Mutations in an antibody Fv designed against a YheU family protein

The target is a YheU family protein from Legionellaceae.

Target sequence (residues cited without a prefix): MIEIDSSLLSKAHLDSLISQIIAQKAAYDGADKRGIDEKKQQLLQQIQQGLSVIVYDAKDHFYDVISAEEFQKSCP

Starting Fv (heavy chain H: and light chain L:, each numbered sequentially): VH: EVQLVQSGAEVKKPGASVKVSCKASGYDLAFYVTHWVRQAPGQGLEWIGGILALAGRRIYRRKFQGRVTMTADTSTSTVYMELSSLRSEDTAVYYCARFDHNGLSYWGQGTLVTVSS VL: DVQVTQSPSSLSASVGDRVTITCRSSQSLLTDRGRNMLSWYLHKPGKAPQLLIYEASKRASGVPDRFSGSGSGTDFTLTISSLQPEDFATYYCMQSLDDRLTFGQGTKVEIK

Here is the predicted structure of the unmutated complex.
């Protein structure tokens, strides 16, 4: 897992990336589309608070948002 | 309409450097790994390396480590590959390609680099 | 250090023939998400390579039905069910398990 430093992203890049991640999860899981805007705001808030991090999975070639705790487990 | 357009053919002498450009259109270059692949005459496809601008990540094949540098200019939507200390065996067609979860889906048209004395 | 080996290195075939090319990986290409990170490419002289198959078995957009891929883990196969005149080319498998890519040595399909 490679961390993407969200503080270095433009607002446009951050918004686009989060929207892409949510869309990928919705298509993969068949999630309810009515809650997409709420999920986006929740993820953005968690990232701002340092509770979640944006990552790039180099093995499966996708962006994701995972908890900061999960990211620490994936690091030595 | 995703498109990758590369710079034109180059003729170089041994020991020189070459810098090939790859201009991306129809997508934001920053979010995708751009790879470079070459084919020398009579040879197969050979991966050189890749760059993910969003992460500031560059990965080069070990064979090219120390001779290759990949850079990106997101304001012009262009990736560059520079290969130094050129040898005759570096004569090849060089391709840029966009990687997505589907593989190398979009390719540039190729750039012939000829290294001759 | 993932290596991939194609077989055969070349073959001669006629229009209408069924062609089978194999690719073997030195380690499993199956990810935690259940994806096989192997793709197949067609390459003709003077043209850019063209993606045919991704994730071992999925056809890329615009690729004819006669091309199919199969396999999982370490062993993969590209099949052309009825060879057409435009299919005489060199075919490559490629592993993409991580940021590092590896092409097979290629299989040249020639007209008999």
């Amino acid at each position: 897992m490679i961390e993407i430093d969200s503080s270095l992203l433009s607002k446009a890049h951050l918004d686009s990336l989060i929207s892409q991640i949510i869309a990928q999860k919705a298509a993969y899981d068949g999630a309810d589309k009515r809650g997409i805007d709420e999920k986006k705001q929740q993820l953005l808030q968690q990232i701002q608070q340092g509770l979640s991090v944006i990552v790039y999975d180099a093995k499966d070639h996708f962006y994701d948002v995972i908890s900061a705790e999960e990211f620490q487990k994936s690091c030595p | 309409e995703v498109q990758l357009v590369q710079s034109g053919a180059e003729v170089k002498k041994p020991g020189a450097s070459v810098k090939v450009s790859c201009k991306a259109s129809g997508y934001d270059l920053a979010f995708y790994v751009t790879h470079w692949v070459r084919q020398a005459p009579g040879q197969g496809l050979e991966w050189i390396g890749g760059i993910l601008a969003l992460a500031g990540r560059r990965i080069y094949r070990r064979k090219f480590q120390g001779r290759v540098t990949m850079t990106a200019d997101t304001s012009t939507s262009t990736v560059y590959m520079e290969l130094s200390s050129l040898r005759s065996e570096d004569t090849a067609v060089y391709y840029c390609a966009r990687f997505d979860h589907n593989g190398l889906s979009y390719w540039g048209q190729g750039t012939l680099v000829t290294v001759s004395s | 250090d993932v290596q991939v080996t194609q077989s055969p290195s070349s073959l001669s075939a006629s229009v209408g023939d069924r062609v089978t090319i194999t690719c073997r990986s030195s380690q499993s290409l199956l990810t935690d998400r259940g994806r096989n990170m192997l793709s197949w490419y067609l390459h003709k002289p003077g043209k850019a390579p063209q993606l045919l198959i991704y994730e071992a078995s999925k056809r890329a957009s615009g690729v004819p039905d006669r091309f199919s891929g199969s396999g999982s883990g370490t062993d993969f196969t590209l099949t052309i069910s009825s060879l057409q005149p435009e299919d005489f080319a060199t075919y490559y498998c490629m592993q993409s398990l991580d940021d590092r890519l590896t092409f097979g040595q290629g299989t040249k399909v020639e007209i008999k």

All structures and binding effects are computed predictions that await experimental testing.

The first design carries H:L54→V in CDR-H2 and is predicted to bind better than the starting Fv. Valine keeps leucine's contacts with I4, L9 and Y63, so the shorter side chain may fit this hydrophobic patch more comfortably. Elsewhere, L:M37 reaches H61, and L:D99 gains packing and a hydrogen bond with Y56. This design becomes the baseline.

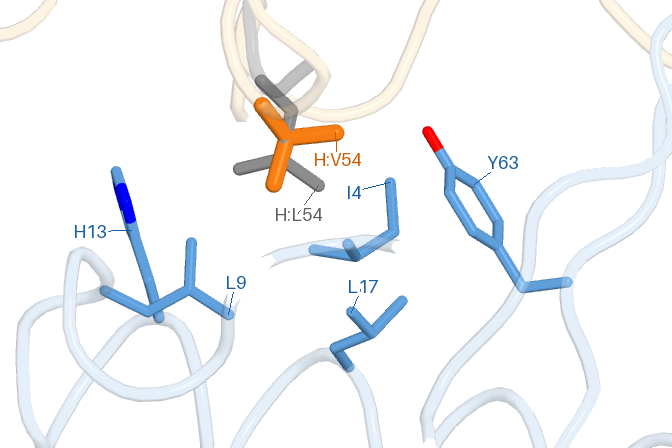
H:L54→V near I4, L9 and Y63, with the old side chain gray, the new one orange and target residues blue. The close-ups each come from a single predicted structure, whose polar contacts are dashed; the text counts only contacts that most of the models share.

H:F99→N in CDR-H3 seems to diminish predicted affinity sharply. Phenylalanine rests against H61, whereas asparagine hydrogen-bonds to it, and the light-chain contacts just gained disappear. A polar bond is apparently a poor substitute for nonpolar cover of this ring. The baseline stands.

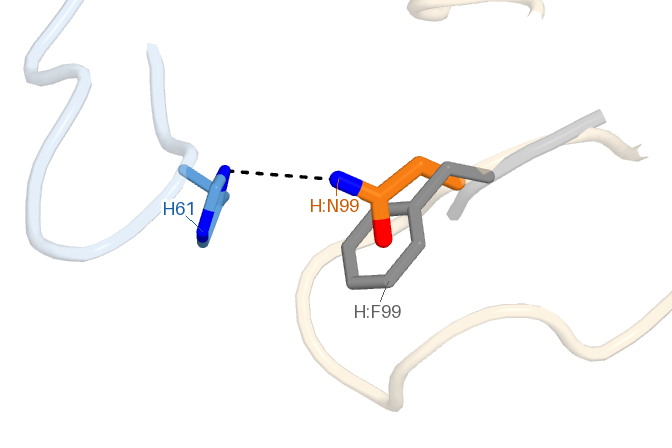
H:F99→N beside target H61.

H:V54→Y is predicted to be detrimental to binding relative to the baseline. Tyrosine keeps L9 but trades I4 and Y63 for H13 and L17, while H:D28 and H:F31 lose contact with H13. The ring may be too large for the patch, displacing its neighbors from the target helix. Valine stays.

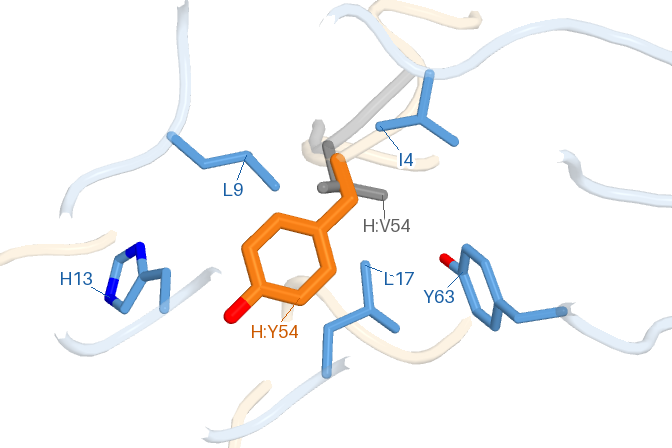
H:V54→Y among target I4, L9, H13, L17 and Y63.

Between the baseline and the CDR-L1 variant L:R33→S, the better predicted binder is the baseline. Arginine lies along D60 and F62, while serine offers only a hydrogen bond to D60, and L:M37 leaves H61. The long side chain probably covers surface that serine cannot reach.

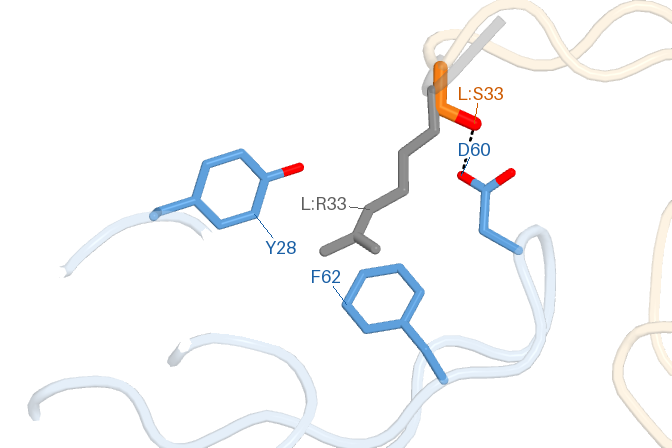
L:R33→S with target Y28, D60 and F62.

L:S96→D in CDR-L3 seems to leave predicted affinity intact. The backbone hydrogen bond to H61 persists, aspartate adds a side-chain bond to the same residue, and L:D98 forms a backbone bond with A58. The cost of taking a carboxylate out of water may offset these additions. Serine is kept.

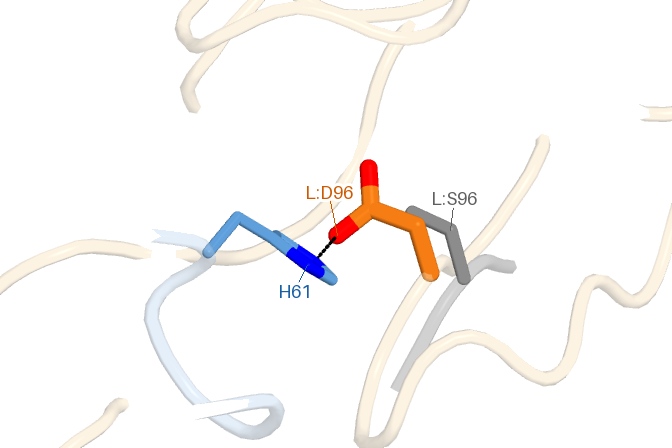
L:S96→D next to target H61.

L:D99→H in CDR-L3 is expected to be strongly detrimental to binding. Aspartate hydrogen-bonds to Y56 and H61. Histidine leans on Y56 and A58 but makes neither bond, and L:M37 loses H61. This suggests that the site needs a compact hydrogen-bond acceptor, and the baseline retains aspartate.

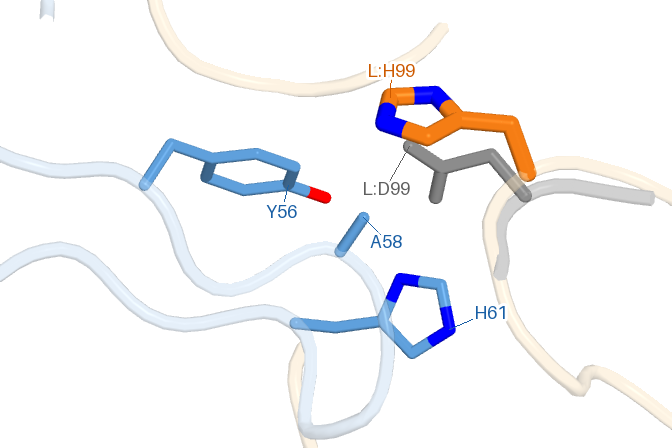
L:D99→H with target Y56, A58 and H61.

Of the baseline and the CDR-L1 variant L:T31→I, the baseline is predicted to bind better. Isoleucine touches K59 and D60 but gives up threonine's hydrogen bond to D60. Although L:R33 gains a salt bridge to D60, L:M37 separates from H61 and L:D99 from Y56, perhaps because the added bulk shifts the light-chain loops.

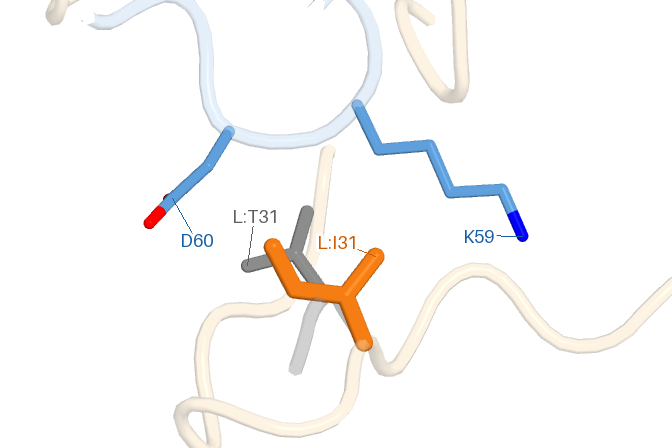
L:T31→I beside target K59 and D60.

L:T31→V seems to leave computed affinity about the same. Like isoleucine, valine contacts K59 and D60 and loses the hydrogen bond while L:R33 gains its salt bridge, but here the neighboring contacts survive. Size therefore appears to matter more than the hydroxyl. The baseline keeps threonine.

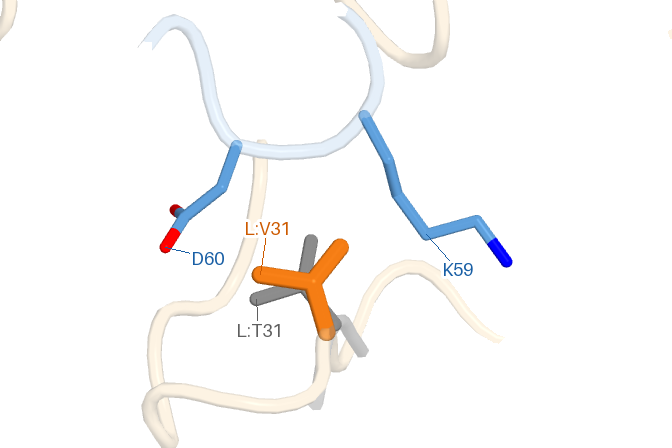
L:T31→V beside target K59 and D60.

L:D98→T in CDR-L3 is predicted to be detrimental relative to the baseline and is not retained. Aspartate only grazes A58 and K59, and threonine is similarly loose against A58 and H61. The harm may be indirect: a β-branched residue could alter the loop, consistent with L:D99 losing Y56 and L:M37 losing H61.

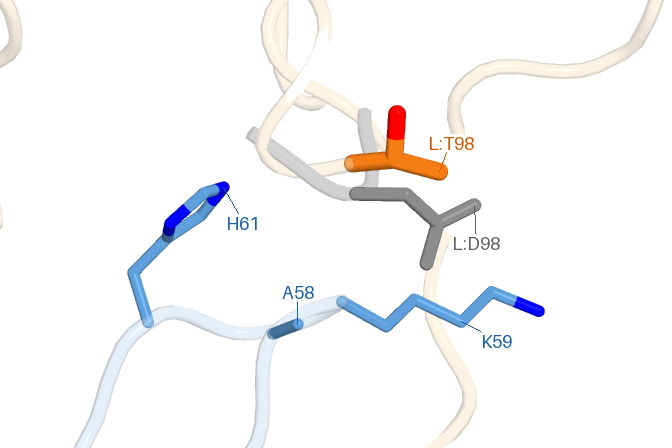
L:D98→T near target A58, K59 and H61.

Comparing H:R57→W in CDR-H2 with the baseline, the prediction favors the baseline. Both side chains lie against I2, so the indole finds no new partner. H:V33 gains contact with Y56, but L:D99 loses its hold there and L:M37 leaves H61, which may account for the decline.

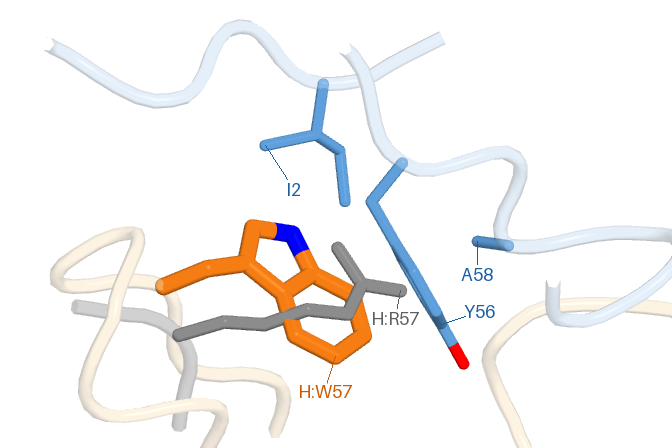
H:R57→W with target I2, Y56 and A58.

H:F99→L seems to preserve predicted affinity. Leucine covers H61 as phenylalanine does, while L:R33 gains salt bridges to D57 and D60 and L:M37 meets D60. Set beside the asparagine result, this suggests that the position needs hydrophobic bulk but not necessarily an aromatic ring. The baseline is unchanged.

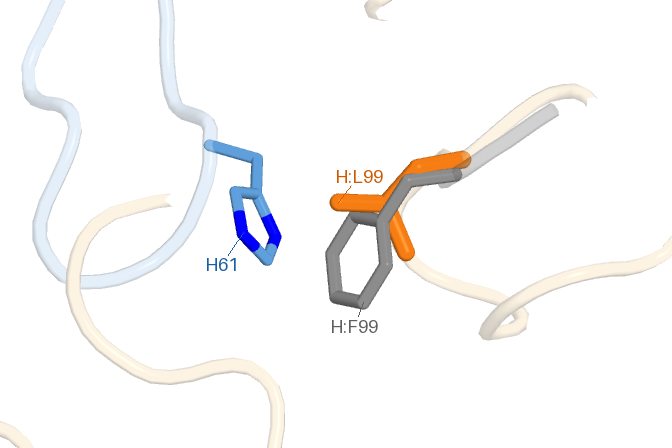
H:F99→L beside target H61.

L:D98→N is expected to be beneficial for binding relative to the baseline. Glancing contact with A58 and K59 gives way to backbone-to-backbone hydrogen bonds with both. L:D32 also forms a salt bridge with K59, L:T31 touches K59 and L:R33 settles against D57, although the H:D28 bond to H13 and the L:R35 salt bridge to D60 are lost. Removing a negative charge while keeping aspartate's shape may let CDR-L3 sit closer to this acidic target loop. This design becomes the baseline.

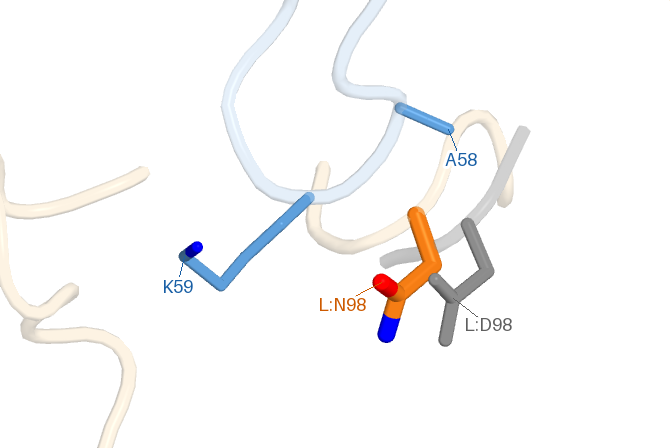
L:D98→N alongside target A58 and K59.

Of the new baseline and its L:D99→E variant, the better predicted binder is the baseline. Glutamate keeps contact with A58 but loses the hydrogen bonds to Y56 and H61. The recent CDR-L1 gains at K59 and D57 vanish too, though the H:D28 bond and L:R35 salt bridge return. With charge unchanged, the extra methylene probably misplaces the carboxylate.

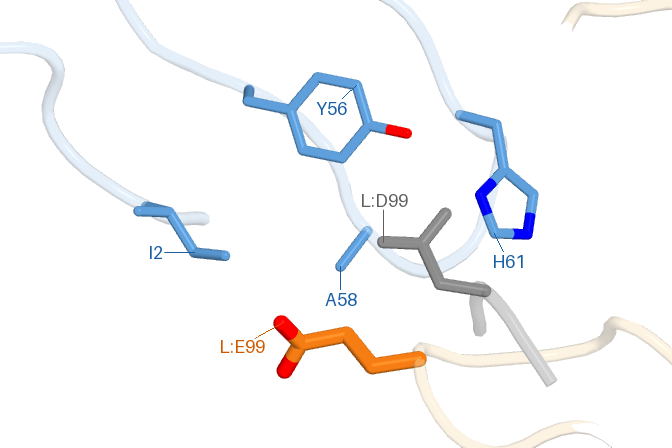
L:D99→E among target I2, Y56, A58 and H61.

L:R33→K seems to diminish modelled affinity. In the current baseline, arginine forms salt bridges with D57 and D60, despite the nearby positive charge of K59. Lysine still touches D60 and F62 but makes neither bridge, and L:N98 loses its backbone bond to K59. The broad guanidinium group appears better able to span the acidic residues, and arginine stays.

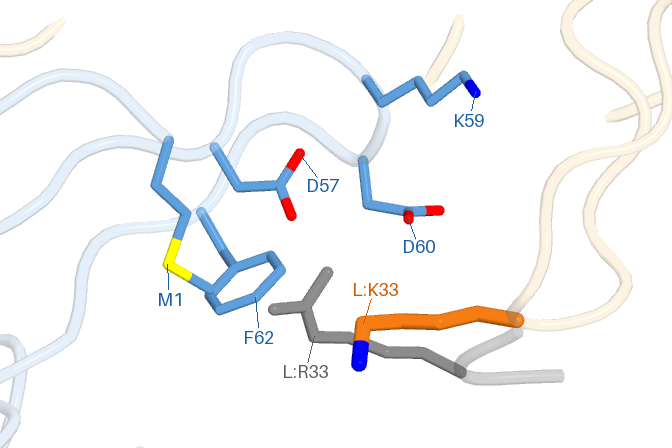
L:R33→K with target D57, K59, D60 and F62.

L:D32→W in CDR-L1 is predicted to be highly detrimental to binding. Aspartate pairs with K59, albeit close to the like charge of D60, whereas tryptophan merely brushes D57 and D60. Contacts of L:R33 with D57, L:R35 with Y28 and H:F31 with S16 also lapse. A useful salt bridge has apparently been exchanged for bulk with nowhere to settle. The baseline stands.

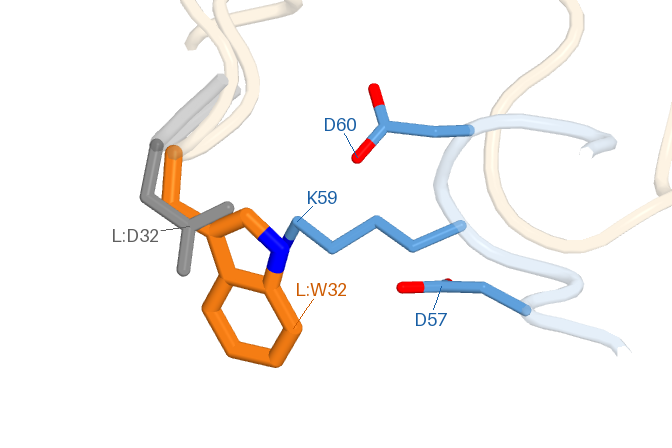
L:D32→W near target D57, K59 and D60.

Between the baseline and the CDR-H2 variant H:L52→F, the stronger computed binder is the baseline. Phenylalanine keeps leucine's contact with Y56 and extends to Y63, but H:V54 loses Y63 and L:R35 loses Y28. The larger ring may simply take surface from its neighbor.

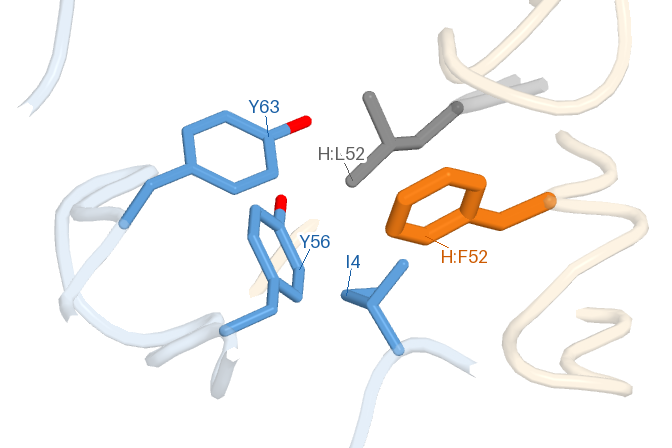
H:L52→F with target I4, Y56 and Y63.

H:D28→I in CDR-H1 seems to enhance predicted affinity. Aspartate, no longer hydrogen-bonded in the baseline, scarcely reaches H13, while isoleucine sits against it. Nonpolar contact with the histidine plausibly serves better than an idle charge, even though H:V54 loses touch with L9. The mutation is carried forward.

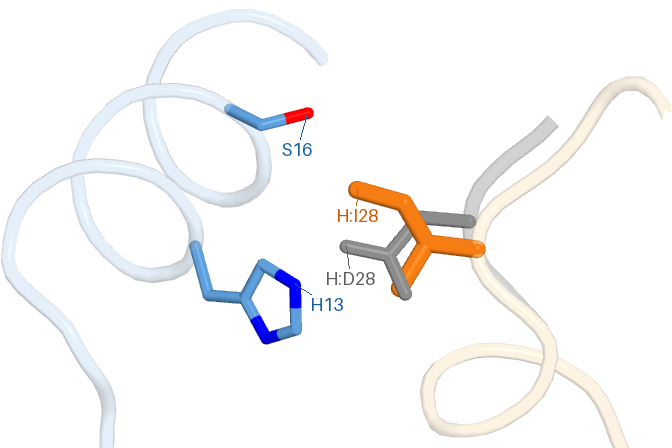
H:D28→I beside target H13 and S16.

The best design overall combines H:L54→V, L:D98→N and H:D28→I. It is predicted to bind far better than the starting Fv, and its interface is modelled with confidence.

Final Fv: VH: EVQLVQSGAEVKKPGASVKVSCKASGYILAFYVTHWVRQAPGQGLEWIGGILAVAGRRIYRRKFQGRVTMTADTSTSTVYMELSSLRSEDTAVYYCARFDHNGLSYWGQGTLVTVSS VL: DVQVTQSPSSLSASVGDRVTITCRSSQSLLTDRGRNMLSWYLHKPGKAPQLLIYEASKRASGVPDRFSGSGSGTDFTLTISSLQPEDFATYYCMQSLNDRLTFGQGTKVEIK

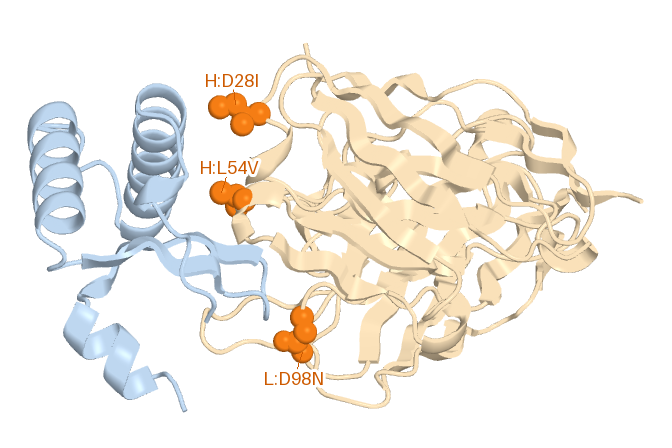
The final complex, with the target pale blue, the Fv pale orange and side chains that differ from the start as orange spheres.

On the heavy chain, the predictions favor nonpolar side chains matched to the available space: H:I28 on H13, a small H:V54 against I4 and Y63, H:L52 on Y56, and phenylalanine or leucine at H:99 over H61. H:F31, which is never varied, lies along H13, S16 and L17 and bonds to Y63 through its backbone.

On the light chain, they favor precise polar contacts with the target segment from Y56 to F62. L:D32 pairs with K59, L:R33 bridges D57 and D60, L:N98 bonds to the backbone of A58 and K59, and L:D99 hydrogen-bonds to Y56 and H61. L:31 suits a compact threonine or valine, and L:96 accepts serine or aspartate.

The predictions disfavor the larger aromatic replacements at H:52, H:54, H:57 and L:32, as well as asparagine at H:99, isoleucine at L:31, serine at L:33, threonine at L:98 and histidine at L:99. Preserving charge is not enough, since lysine at L:33 and glutamate at L:99 both weaken predicted binding.